# A minibinder for a Bacillus swezeyi aldolase

The surface covered by this 63-residue minibinder combined largely hydrophobic strands with the faces of neighboring helices. It belonged to the bifunctional 4-hydroxy-2-oxoglutarate aldolase/2-dehydro-3-deoxy-phosphogluconate aldolase of Bacillus swezeyi. All structures and effects described here were computed, not measured.

Target sequence: MINKVTLLNRLVESGVVAVIRKVPEHAVEQVCESLIKGGVNVLEVTVDDPNGLAAIRKLTTVFKGQAIIGAGTVLDSETAKQAIDSGAEFIVSPVLNEHVVKTTLRYGKLSVPGVMTPTEAITAYEMGADMVKVFPASSVGASFIKNMKGPLPQIPTKCGRLYNGWSSCD

Starting binder: MSEKELEKIMKKIKKRLEKVFKDEYDIKIEPAEPFVMPNEKGKELSVMVMAMKPQLKKKKKKK

Computed backbone of the complex, before any changes:
Amino acid sequence: MINKVTLLNRLVESGVVAVIRKVPEHAVEQVCESLIKGGVNVLEVTVDDPNGLAAIRKLTTVFKGQAIIGAGTVLDSETAKQAIDSGAEFIVSPVLNEHVVKTTLRYGKLSVPGVMTPTEAITAYEMGADMVKVFPASSVGASFIKNMKGPLPQIPTKCGRLYNGWSSCD
Amino acid sequence: MSEKELEKIMKKIKKRLEKVFKDEYDIKIEPAEPFVMPNEKGKELSVMVMAMKPQLKKKKKKK
């Protein structure tokens, strides 16, 4: 069993996850190989497709040590367990479901539930979730921002000294 | 990882998949919701996500 801390560090170091939806089983190996060669070695296979579990099993067998395979669109704990049995190392659910999170953690895998509010994110973290997926963030991607950045203050200088980057006269 | 780096990776992956699947599939790759750690200590660490969906081309030549 891979250590969860190591697994989390590998996801963060990778910096990117590829979500694979509805890939035919005969093509899934070629898709994974193309992703790895393209610099992406963390894959989420959605299991709302009957072929999803079989794909996870195949990828975890063929690319052991080369890729981290997880399951996406996991709606209940039974599906989470099946994905884990197929070799999934992280479980992504579209909503915050306590049973999915707890089952995932019971088997030492990474839990990534979907949340829509800061309150849900905190609740997920308190349950032990390792990361969250924020929905339904349209691809604005940036609850960081939106804040105004104050206009450049003309910081007065007694002798023209400003610290806003360009002036250093005393 | 920056959004610019993600876009470069997505382009590279798309080209590879187009070569592999040629005329059989249309490949769509788009950014998706990132994985985020809700942890003050780490500040908000995020892992970018890209979604891909191969779709079998409809106009198959039947002969």
């Amino acid at each position: 069993m891979i250590n969860k801390v190591t697994l989390l560090n590998r996801l963060v170091e990778s910096g990117v996850v590829a979500v694979i939806r509805k890939v035919p089983e005969h093509a899934v190996e070629q898709v994974c190989e193309s992703l790895i060669k393209g610099g992406v070695n963390v894959l989420e296979v959605t299991v709302d497709d009957p072929n999803g579990l079989a794909a996870i099993r195949k990828l975890t067998t063929v690319f052991k040590g080369q890729a981290i395979i997880g399951a996406g669109t996991v709606l209940d704990s039974e599906t989470a367990k099946q994905a884990i049995d197929s070799g999934a190392e992280f479980i992504v659910s579209p909503v915050l479901n306590e049973h999915v999170v707890k089952t995932t953690l019971r088997y030492g895998k990474l839990s990534v539930p979907g949340v829509m509010t800061p309150t849900e994110a905190i609740t997920a973290y308190e349950m032990g979730a390792d990361m969250v997926k924020v929905f339904p963030a349209s691809s604005v991607g940036a609850s960081f921002i939106k804040n105004m950045k104050g206009p450049l203050p003309q910081i007065p200088t007694k002798c023209g000294r400003l610290y806003n980057g360009w002036s250093s006269c005393d | 990882m920056s959004e610019k780096e993600l876009e470069k990776i997505m382009k590279k992956i798309k080209k590879r998949l187009e070569k592999v699947f040629k005329d059989e599939y249309d490949i769509k790759i788009e950014p998706a919701e990132p994985f985020v750690m809700p942890n003050e200590k780490g500040k908000e660490l995020s892992v970018m996500v890209m979604a891909m969906k191969p779709q079998l081309k409809k106009k198959k030549k039947k002969k």

In the starting model, the binder's helix lay across target residues 27 to 38. Its second strand paired with target V132, and its third ran alongside target residues 15 to 21. Each variant was compared with the parent, the best design up to that point. Substitutions always refer to the binder.

## E33A

Binder E33, in a loop, rested against target K133, F135 and A137. Shortening it to alanine was predicted to be harmless. The pose shifted, A33 retained K133 and F135, and binder P34 gained a backbone hydrogen bond to target V134. The carboxylate appeared dispensable.

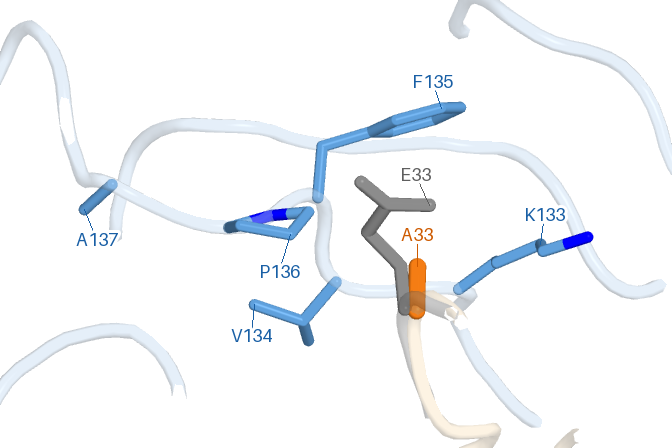
E33A near target K133, F135 and A137, with the old side chain gray, the new one orange and target residues blue. In every panel, a dashed line is a polar contact in that particular model; the discussion ignores those that don't recur across predictions.

## V47I

In the third strand, V47 sat among target V12, G15, V16 and M131. Isoleucine left the modelled interaction essentially unchanged. It reached target L11, but binder F35 lost that contact, so the extra carbon may only have redistributed the packing.

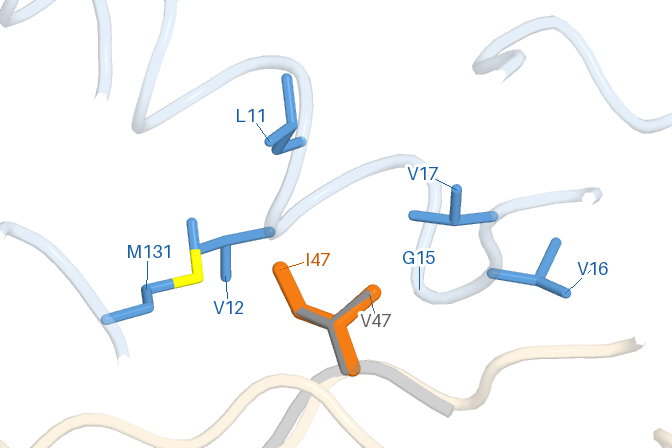
V47I among target L11, V12, V16 and M131.

## A51V

Farther along that strand, A51 grazed target V19 and R21. The valine variant came out level in the prediction. It packed against V19 in a shifted pose, apparently to little net effect.

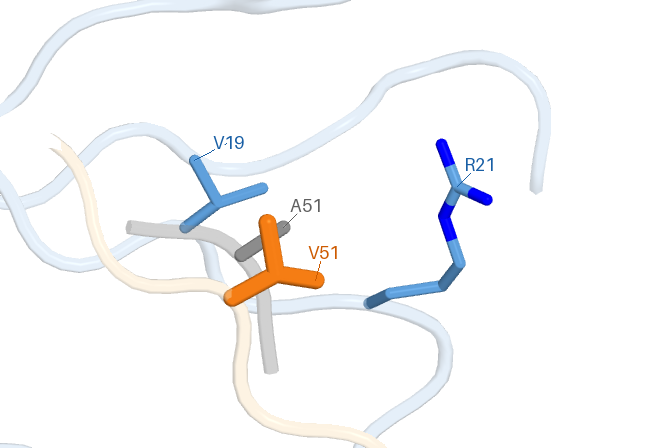
A51V beside target V19 and R21.

## M52D

Binder M52 formed backbone hydrogen bonds with target V19 and R21, while its side chain lay against I20 and L35. Aspartate was predicted to destabilize the complex severely, and no reliable pose emerged. Burying a charge among these hydrocarbons was the likely cost.

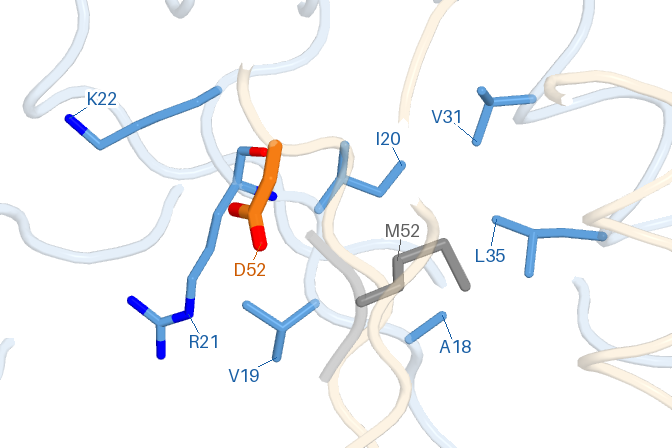
M52D laid onto the parent's pose, near target I20, V31 and L35.

## R16K

The helical residue R16 leaned on target S34 and K37. Lysine made no appreciable difference to the prediction. It kept both contacts and added target G38, as suited another long, flexible side chain.

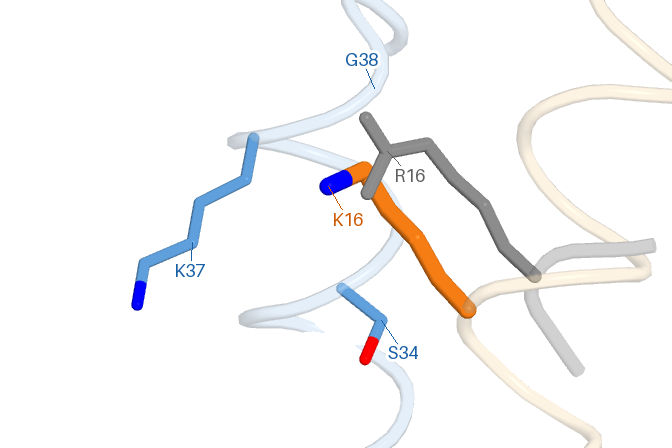
R16K beside target S34, K37 and G38.

## R16Y

Tyrosine next replaced the same arginine against target S34 and K37. This too was predicted to be harmless. The ring touched the same residues as lysine had, suggesting that positive charge was unnecessary. The starting design remained the parent.

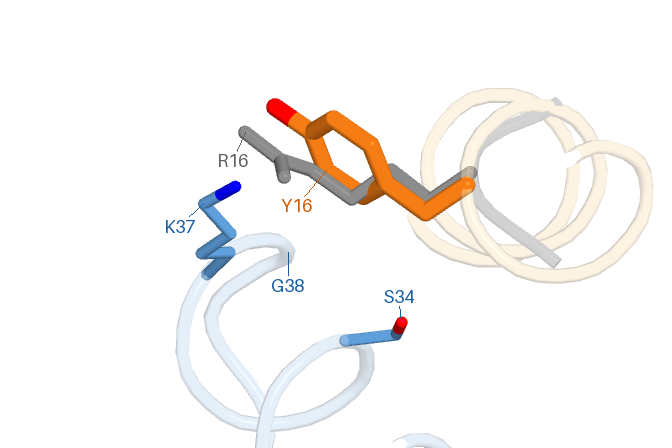
R16Y beside target S34, K37 and G38.

## L6K, V36E and K53R

Binder L6, in the helix, brushed target V16. V36 paired through its backbone with target V132, and K53 lightly touched target R21 and K22. With all three replaced, the modelled interaction got weaker.

E36 kept the backbone bond and R53 still grazed R21, but the pose shifted and both positions 1 and 6 lost target V16. Reduced hydrophobic cover may have mattered, although no single substitution could be blamed.

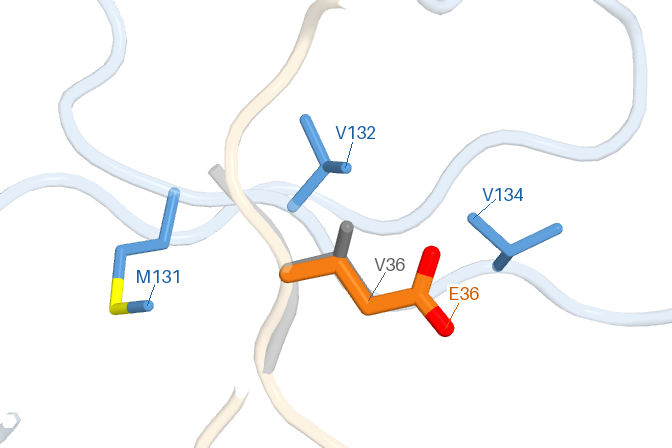
V36E near target M131, V132 and V134.

## A51T

Threonine replaced the alanine that grazed target V19 and R21. This variant came out ahead in the prediction and became the parent.

T51 packed against R21, and the third strand slid by two residues, placing M50 where M52 had been. Binder L45 gained target L11 and G15, while F35 lost L11 and F90. Since the similarly shaped valine had been neutral, threonine's hydroxyl may have suited the polar neighborhood of R21, although the rearrangement obscured the cause.

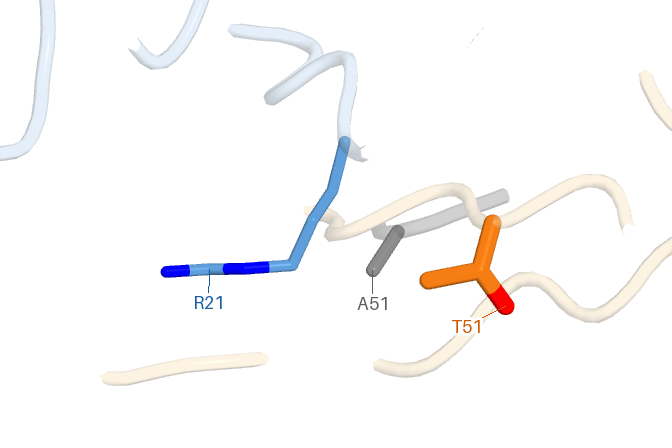
A51T beside target R21, with the old binder laid onto the new pose.

## M50E

In the new alignment, M50 hydrogen-bonded through its backbone to target V19 and R21 and packed against V31 and L35. Glutamate was predicted to be very harmful, leaving no dependable pose. As with M52D, a charge facing the hydrophobic patch around L35 was the probable reason.

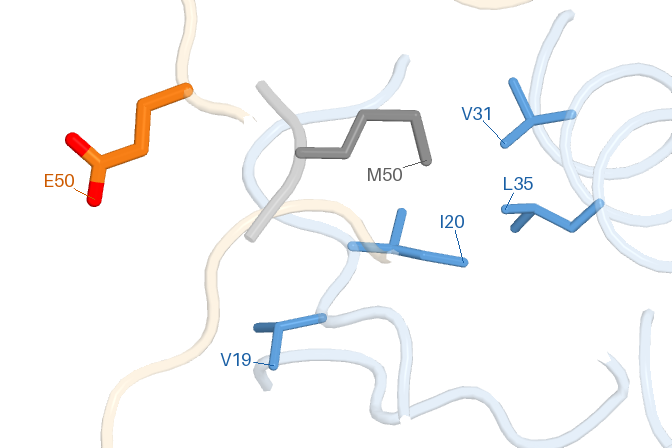
M50E laid onto the parent's pose, near target I20, V31 and L35.

## R16E

Binder R16 now touched only target K37. Reversing its charge had a negligible predicted effect. Glutamate still lay against K37 without forming a salt bridge, further evidence that charge mattered little here.

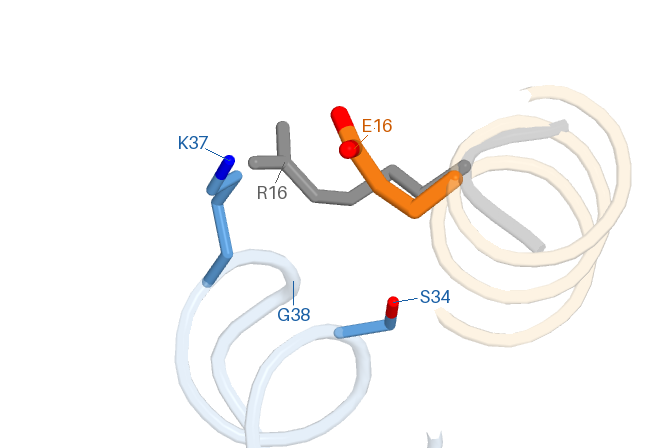
R16E near target S34, K37 and G38.

## E40D, E44P and M50E

Binder E40 and E44, in the second and third strands, had no lasting target contacts, whereas M50 covered target V31 and L35. The combined variant fell far behind in the prediction.

In a shifted pose, P44 met target L11, and E50 lay against target R21 and K22, forming a salt bridge with the latter. That ion pair apparently could not make up for the lost packing, consistent with the result for M50E alone.

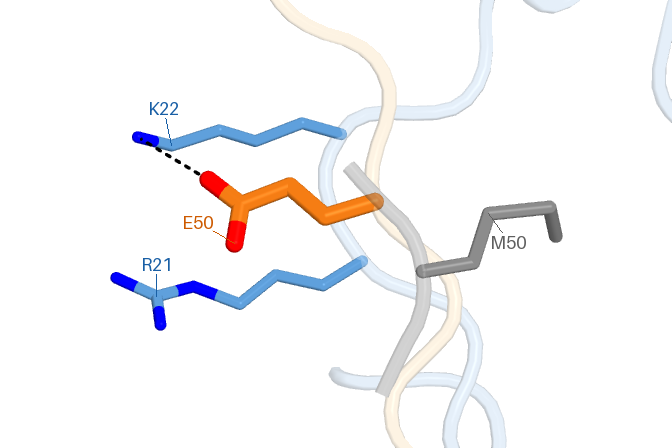
M50E near target R21 and K22, with the old binder laid onto the new pose.

## M1F, S46D and M52F

The binder's terminal M1 touched target G15 and V16. In the third strand, S46 paired with target G15 and V17 and touched V16, while M52 now rested on target V23 and V31. Together, the substitutions were predicted to destabilize the complex.

Each new residue retained its predecessor's contacts, but binder M50 lost target V31 and T51 lost R21. Crowding by F52 or a charge beside V16 might have contributed, but the effects could not be separated.

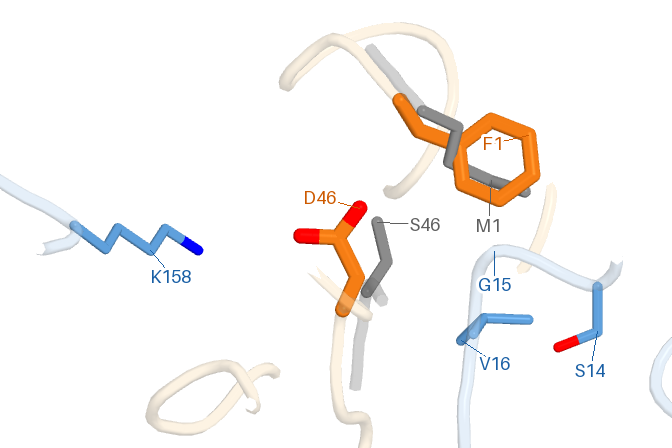
S46D and M1F near target S14, G15, V16 and K158.

## N39I, M52I and K53E

Neither N39, in the second strand, nor K53, in the third, made lasting target contacts in this parent. M52 lay on target V23 and V31. The modelled interaction got stronger with these substitutions, and the variant became the parent, retaining T51.

The third strand returned to its original alignment. I52 paired with target V19 and R21 and packed against I20 and L35, while E53 formed a salt bridge with target K22. I39 made no steady contact. Isoleucine favors strands, and glutamate complemented the basic neighbors, so both plausibly helped, though neither was tested alone.

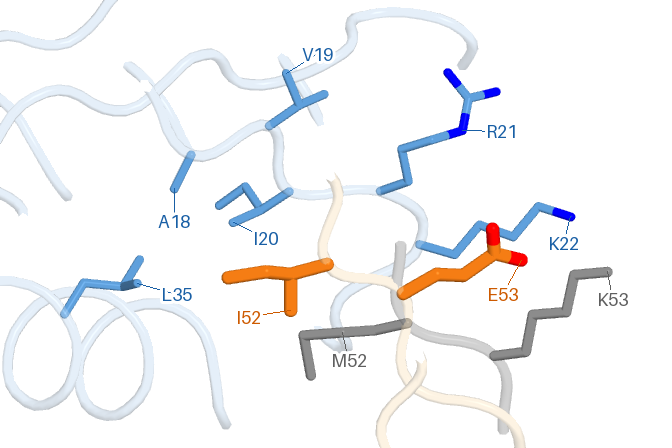
M52I and K53E near target I20, R21, K22 and L35, with the old binder laid onto the new pose.

## M50E in the N39I/M52I/K53E parent

M50 now paired with target V17 and V19, with its side chain against A18 and V40. Glutamate made the modelled interaction much weaker, and no credible pose was found. Although its neighbors had changed, position 50 still faced a nonpolar surface that probably could not accommodate a charge.

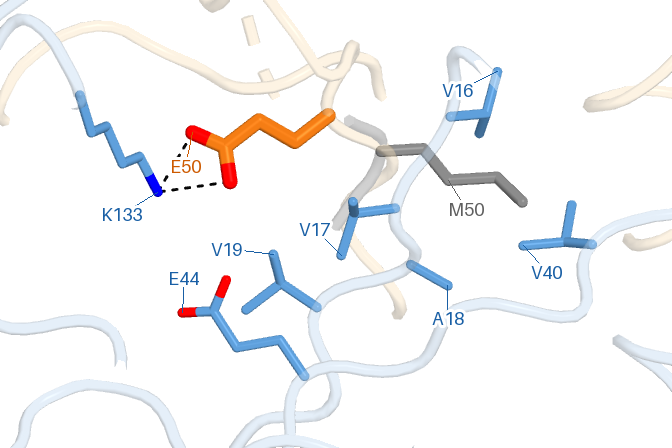
M50E near target V17, A18, V19 and V40.

## M1F, K41R and I52M

Binder M1 touched target G15 and V16, the loop residue K41 had no regular partner, and I52 packed against target I20 and L35. This combination was predicted to be strongly harmful.

F1 and M52 preserved the earlier contacts and R41 gained none, so the contacts did not explain the loss. Both variants containing M1F fell behind, but it was never tested separately.

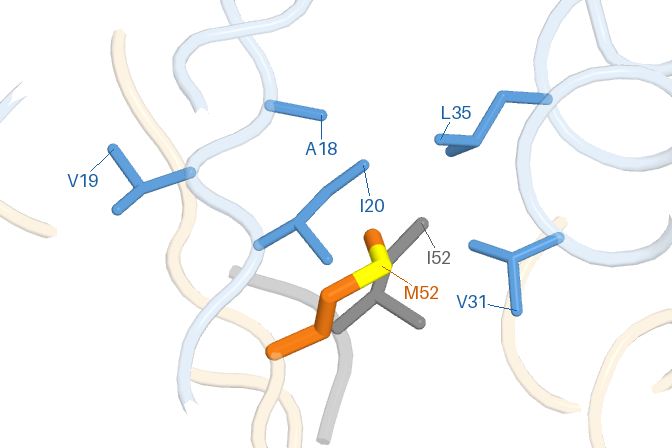
I52M near target I20, V31 and L35.

## E33Q, F35N and P38R

Binder E33 touched target F135. In the second strand, F35 nestled among target L11, V17, F90, V92, V112, M131 and K133, and P38 lay against target Y125. The variant came out far behind in the prediction.

The binder adopted a different pose, with N35 against target W166 and neither Q33 nor R38 in steady contact. Removing the aromatic ring from its hydrophobic pocket was the likeliest cause, although the other substitutions may have shared in the loss.

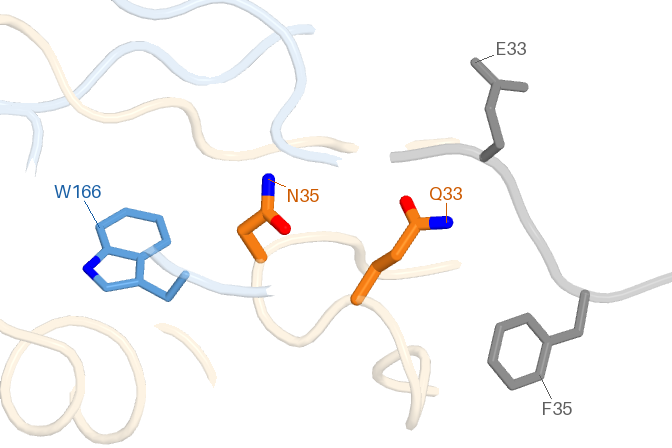
F35N and E33Q with target W166, the old binder laid onto the new pose.

## The resulting design

The best design carried N39I, A51T, M52I and K53E. It came out far ahead of the start in the prediction, with a confidently modelled interface.

Final binder: MSEKELEKIMKKIKKRLEKVFKDEYDIKIEPAEPFVMPIEKGKELSVMVMTIEPQLKKKKKKK

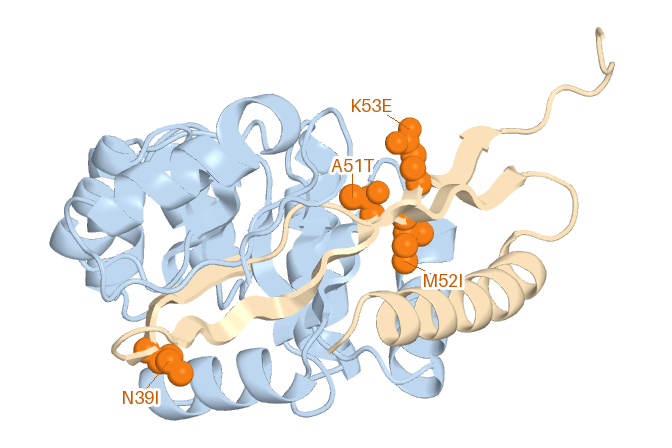
The final complex, with the target pale blue, the binder pale orange and side chains that differ from the start as orange spheres.

## What this target wants from a binder

The predictions favored backbone pairing along target residues 15 to 21, supported by hydrophobic side chains at binder positions 50 and 52. In the best design, methionine covered target A18 and V40, and isoleucine covered I20 and L35. Threonine was favored at 51, and glutamate at 53 plausibly complemented target K22.

Elsewhere, the models supported keeping binder F35 in its hydrophobic pocket, valine or isoleucine at 47, and the nonpolar helix face of I13, L17 and F21, although that face was never varied. Position 16 tolerated basic, acidic and aromatic residues, and position 33 accepted alanine.

The clearest feature to avoid was an acidic side chain at 50 or 52. Because the strand could slide, the predictions favored placing charge according to the surface each residue actually faced, toward target R21 and K22 and away from the hydrophobic patches.